Biochemist: The target is large ribosomal subunit protein bL9 from Planctomycetota: MSQQTSKKSKKQKKGRTEPEVNRFPKKIRKRRQMPRGPHGGMQLILIEPVLDLGQQGDLVEVKPGYGRNYLIPQGMATYVTPEALLRIEKHKAKVEALRLARVADLQVLAKKLEKVSVTIEANANEEGHLYGSVTATDIVDALKKEKFEITADQVRLEGPLKELGLYNVALQLAGEVTSEVKVWVVPNNAEAPTA

The starting design is an 81-residue minibinder: SKSLYRMIRKLMRLLPKLMKLLEKNSGNSEEAKELLEEVQKLYKEMYKEMKKNGDKSGPKAFKIIESAIEIIEAEFLKSNS

Where do they meet?

Structural biologist: Binder helices 1 and 3 lie against the target's strands around Trp184 and Val186, and reach the neighbouring loops. Every residue we discuss above position 100 is the target's. The structures, and all gains, losses and ties, are computed estimates rather than measurements. Each round edits the best design so far, the template.

Biochemist: What happens with Y5Q+M19F+K20E?

Structural biologist: Predicted affinity decreases sharply. In the template's helix 1, Tyr5 rests on target Glu126, Met19 lies against Ser117, Lys182 and Trp184, and Lys20 forms a salt bridge with Glu146. Glutamate at 20 could repel Glu146, but the variant cannot be placed reliably, and no edit is isolated.

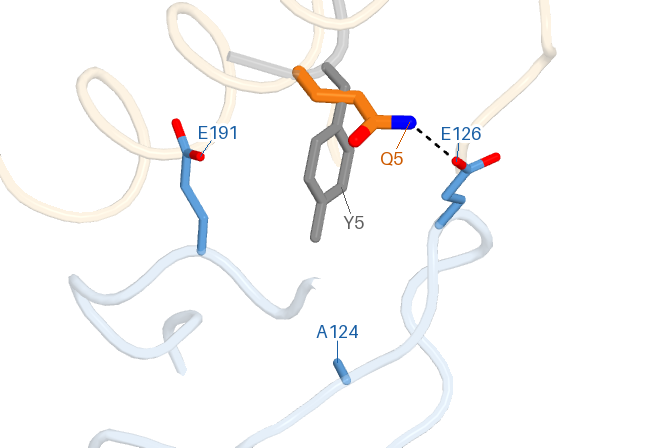
Y5Q near target Ala124, Glu126 and Glu191, with the old side chain gray, the new one orange and target residues blue. The close-ups each come from a single predicted structure, whose polar contacts are dashed; a bond that most other predictions lack is treated as absent in the text.

Biochemist: And R9H+R13H+I71Y?

Structural biologist: The prediction is essentially unchanged, so the template stays. His9 keeps arginine's contacts with target Pro187 and Asn188 but loses Ala190. His13 keeps the hydrogen bond to the Pro187 backbone while giving up Glu121 and Asn189. On helix 3, Ile71 only grazes Leu166, whereas Tyr71 leans on Lys182, perhaps offsetting those losses.

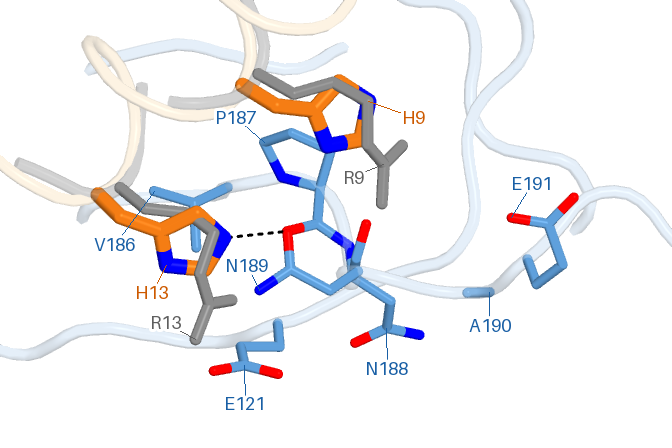
R9H and R13H beside target Glu121 and the stretch from Val186 to Glu191.

Biochemist: How does M19L+E23F+A68Y fare?

Structural biologist: It comes out far behind in the prediction, with no dependable placement. Phenylalanine cannot make Glu23's side-chain hydrogen bonds to target Ser117. Met19 and Ala68 both touch Trp184, so a branched leucine or a much larger tyrosine might also fit poorly.

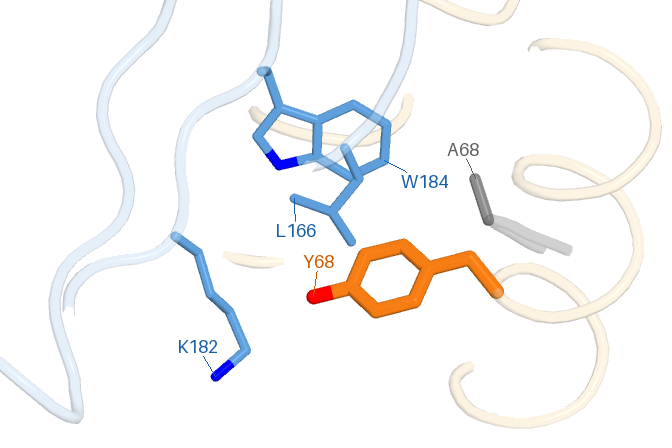
A68Y with target Leu166, Lys182 and Trp184.

Biochemist: What about R13H+G58A+K60R?

Structural biologist: Predicted affinity holds about level, and the edits are not kept. His13 loses the salt bridge to target Glu121 but still hydrogen-bonds to Pro187 and Asn189. Arg60 preserves lysine's positive charge and its pairing with Glu163. Position 58 makes no lasting contact either way.

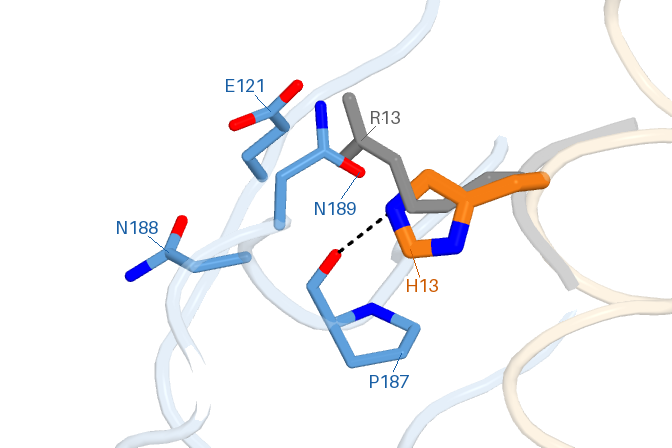
R13H among target Glu121, Pro187, Asn188 and Asn189.

Biochemist: Next is Y5K+P16Y+K20L.

Structural biologist: The modelled interface deteriorates severely, leaving the binder's position uncertain. The template's Pro16 nestles against target Thr119, Trp184 and Val186, where tyrosine may be too large. Leucine cannot reproduce Lys20's bonds to Glu146 and the Ser117 backbone, and the ring on Glu126 goes too. Any of these could contribute.

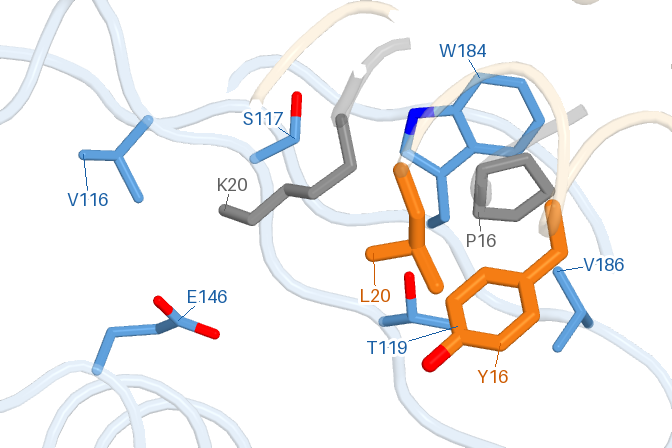
P16Y and K20L near target Ser117, Thr119, Glu146 and Trp184.

Biochemist: What does R13H+E23Q+I71V do?

Structural biologist: The modelled interface improves, and this becomes the template. Gln23 retains contact with target Val116 and Ser117 and adds a hydrogen bond to the Lys115 backbone, plausibly because an amide can donate where glutamate cannot. Val71 settles onto Leu166, as does Met19, and binder Glu75 pairs with Lys182. His13 keeps only the Pro187 backbone bond, while Arg9 loses Ala190 and Pro16 loses Val186. R13H also appears in both ties, which points toward the other edits without proving it.

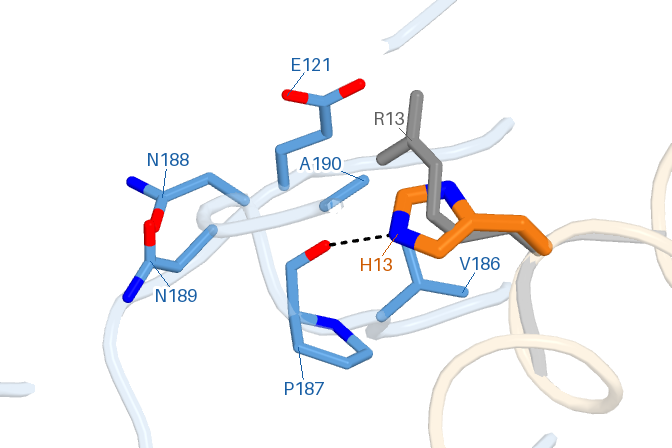
R13H with target Glu121 and residues Val186 to Ala190.

Biochemist: On that template, what comes of L15R+K20E+V71S?

Structural biologist: It is predicted to weaken binding greatly, and its new contacts are unresolved. Leu15 on target Trp184 and Val71 on Leu166 are hydrophobic contacts, now given to charged or polar side chains. The charge facing Glu146 is also reversed, so there are several plausible causes.

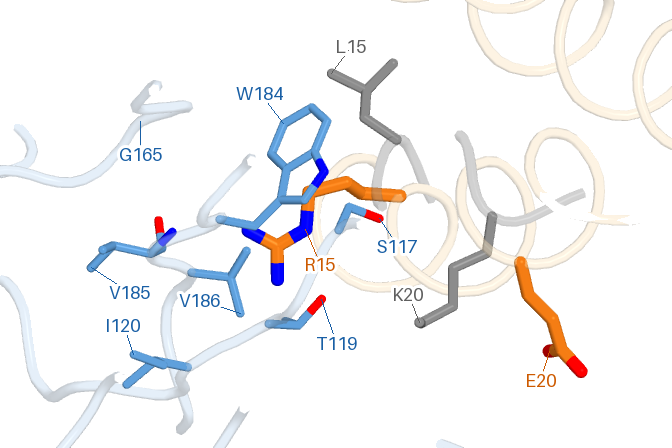
L15R and K20E, laid onto the earlier design's pose, near target Ser117, Thr119 and Trp184.

Biochemist: And Y5H+H13F+K60R?

Structural biologist: This round falls far behind in the prediction, without a trustworthy arrangement. Phenylalanine lacks the ring nitrogens that let His13 hydrogen-bond to target Pro187, and histidine alters the ring resting on Glu126. Arg60 can pair with Glu163 in the earlier tie, making it a less likely cause.

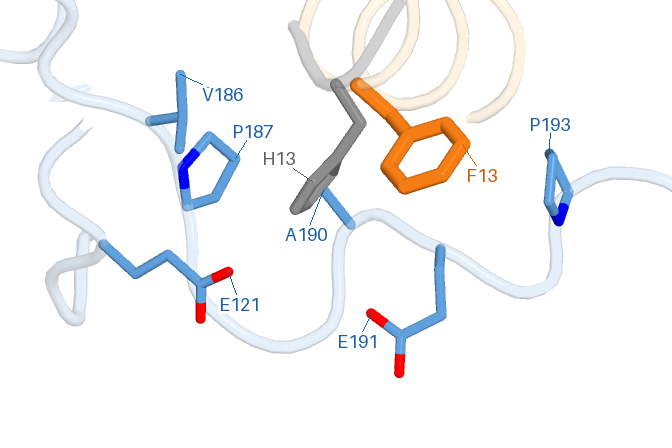
H13F near target Glu121, Val186, Pro187 and Ala190.

Biochemist: How about M12Q+L15Y+K60V?

Structural biologist: Predicted affinity decreases steeply, and no clear binding mode emerges. In the template, Met12 covers target Val186 and Pro187, Leu15 meets Trp184, and Lys60 pairs with Glu163. Added polarity, extra bulk and the missing charge could each be responsible.

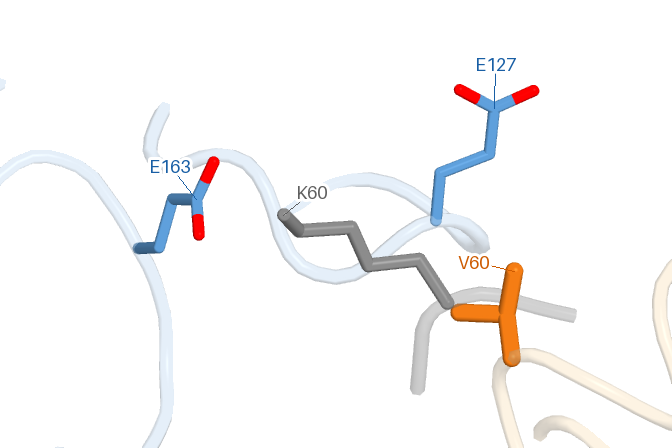
K60V, laid onto the earlier design's pose, beside target Glu127 and Glu163.

Biochemist: What is the result for Y5F+P16A+I69Y?

Structural biologist: The modelled interface deteriorates markedly. Phe5 keeps target Glu126 and adds Asn125 and Pro187, Ala16 still touches Trp184, and position 69 stays out of steady contact. Met19 loses Leu166, but other contacts appear, including binder Ser1 with Glu126. The contacts alone don't explain so large a drop.

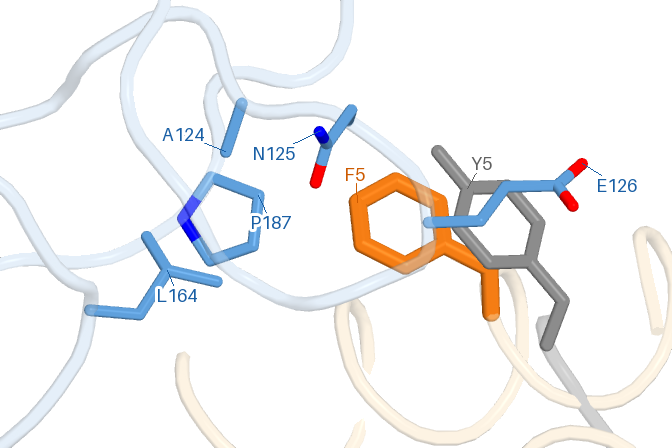
Y5F among target Asn125, Glu126, Leu164 and Pro187.

Biochemist: What does P16F do alone?

Structural biologist: It is predicted to weaken binding drastically. Proline sits directly against target Trp184, and with phenylalanine the binder finds no convincing position. A large ring may crowd that surface, or helix 1 may need the shape proline imposes.

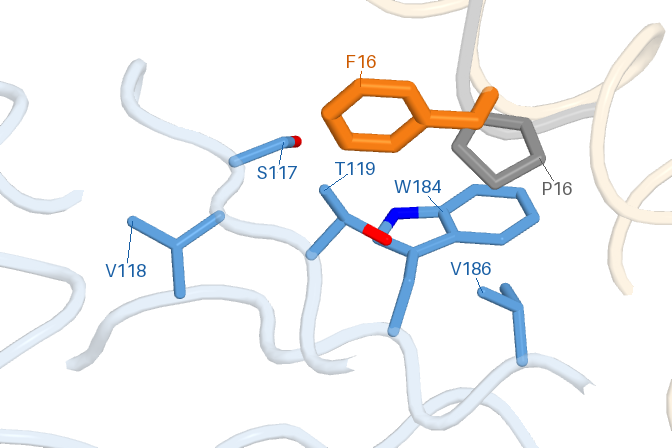
P16F facing target Ser117, Thr119, Trp184 and Val186.

Biochemist: And I64D, on helix 3?

Structural biologist: It comes out behind in the prediction. Ile64 lies against target Leu164, whereas Asp64 meets Gly165 and Leu166 and hydrogen-bonds to the Leu166 backbone. The binder shifts, gaining some contacts but separating Met19 from Leu166, Lys20 from the Ser117 backbone and Gln23 from Val116. The new bond probably cannot repay putting a charge on a hydrophobic patch.

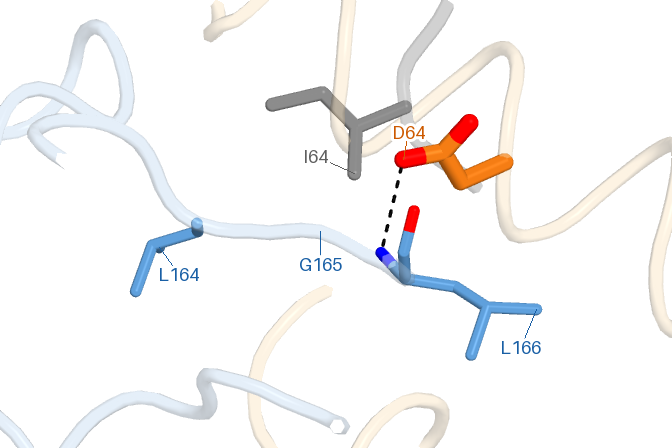
I64D against target Leu164, Gly165 and Leu166.

Biochemist: What follows from K60I?

Structural biologist: Predicted affinity decreases. The salt bridge to target Glu163 disappears, and isoleucine merely brushes Glu127, His129 and Glu163. Although Met12 gains contact with Trp184, this acidic neighbourhood seems to prefer a long, positive side chain.

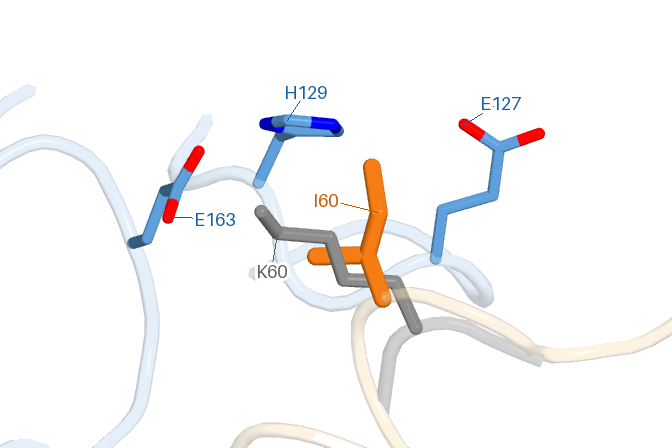
K60I near target Glu127, His129 and Glu163.

Biochemist: How does Y5R+M19I+V71L compare?

Structural biologist: It lands far behind in the prediction, with its geometry undetermined. The template's flexible Met19 spans target Ser117, Leu166, Lys182 and Trp184, and Val71 shares Leu166. Both replacements are hydrophobic, so shape may matter, but losing Tyr5's ring on Glu126 could equally be the cause.

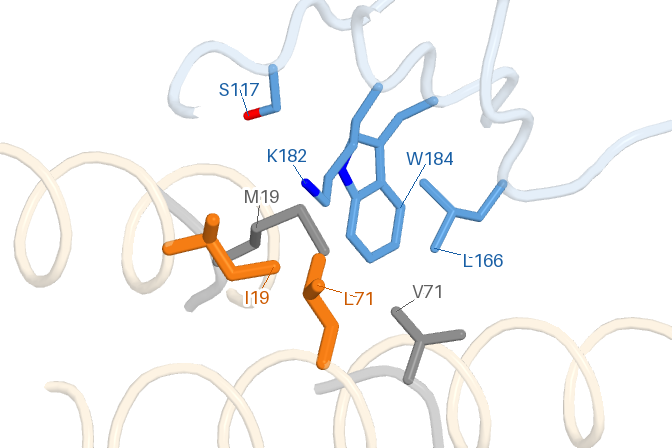
M19I and V71L with target Ser117, Leu166, Lys182 and Trp184.

Biochemist: What about I8F?

Structural biologist: Predicted affinity increases, and the edit joins the template. Ile8 on helix 1 has no stable target partner, whereas phenylalanine reaches Leu164, probably extending the hydrophobic contact that Ile64 makes there. Arg9 also regains its hydrogen bond to the Ala190 backbone, and Lys60 comes against Glu127.

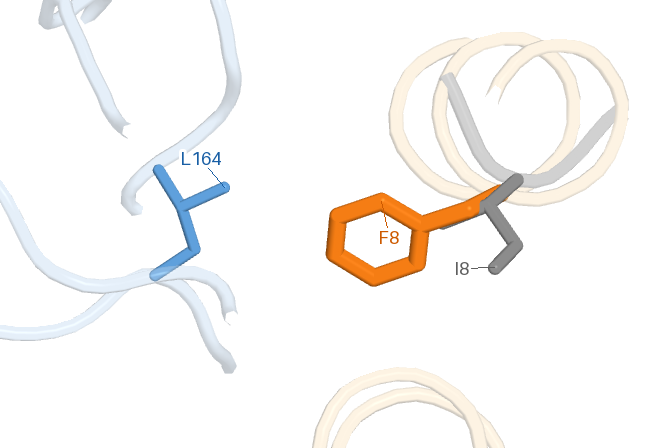
I8F beside target Leu164.

Biochemist: And P16A by itself?

Structural biologist: The modelled interface deteriorates sharply. Alanine still touches target Trp184, but Arg9 loses its backbone partners at Asn188 and Ala190, and His13 loses a hydrogen bond it makes to Asn189 in this template. Since small and large replacements both fare badly, I infer that proline shapes helix 1 so those residues can reach the loop.

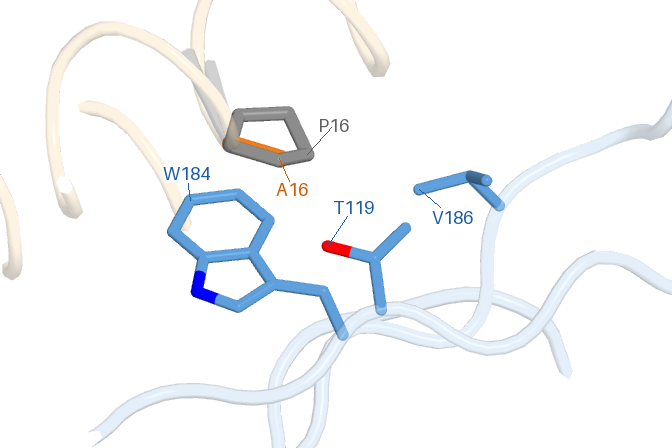
P16A with target Thr119, Trp184 and Val186.

Biochemist: Which design is best overall?

Structural biologist: The one carrying I8F+R13H+E23Q+I71V, which comes out far ahead of the start in the prediction and has a confidently modelled interface: SKSLYRMFRKLMHLLPKLMKLLQKNSGNSEEAKELLEEVQKLYKEMYKEMKKNGDKSGPKAFKIIESAIEVIEAEFLKSNS

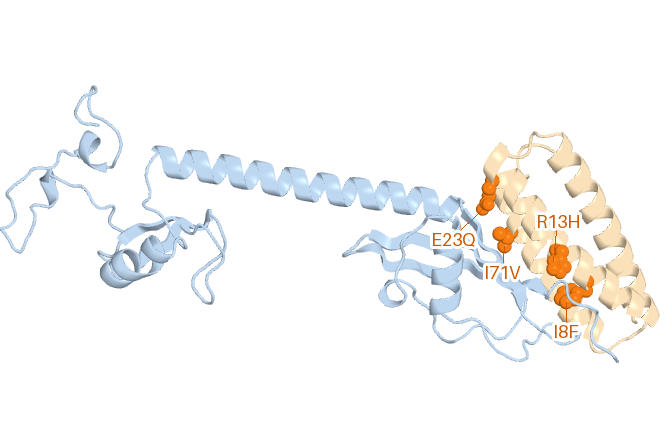
The whole final complex, with the target pale blue, the binder pale orange and side chains that differ from the start as orange spheres.

Biochemist: So what does this target want from a binder?

Structural biologist: The predictions favor a closely fitted hydrophobic centre. Binder Leu15, Pro16, Met19, Ala68 and Ile72 surround target Trp184, Met12 covers Val186 and Pro187, Phe8 and Ile64 share Leu164, and Val71 meets Leu166.

Around it, they favor hydrogen-bond donors: Arg9 and His13 for the target backbone from Pro187 to Ala190, and Gln23 for Lys115 and Ser117. Lys20 and Glu75 complement target Glu146 and Lys182, while Tyr5 and Lys60 rest on Glu126 and Glu127.

Single edits give the clearest guidance: keep proline at 16, an aromatic ring at 8, a hydrophobic side chain at 64 and a positive one at 60. More tentatively, since these changes come only in combinations, avoid removing the positive charge at 20, replacing Tyr5 or Met19, or bringing bulk or charge against Trp184.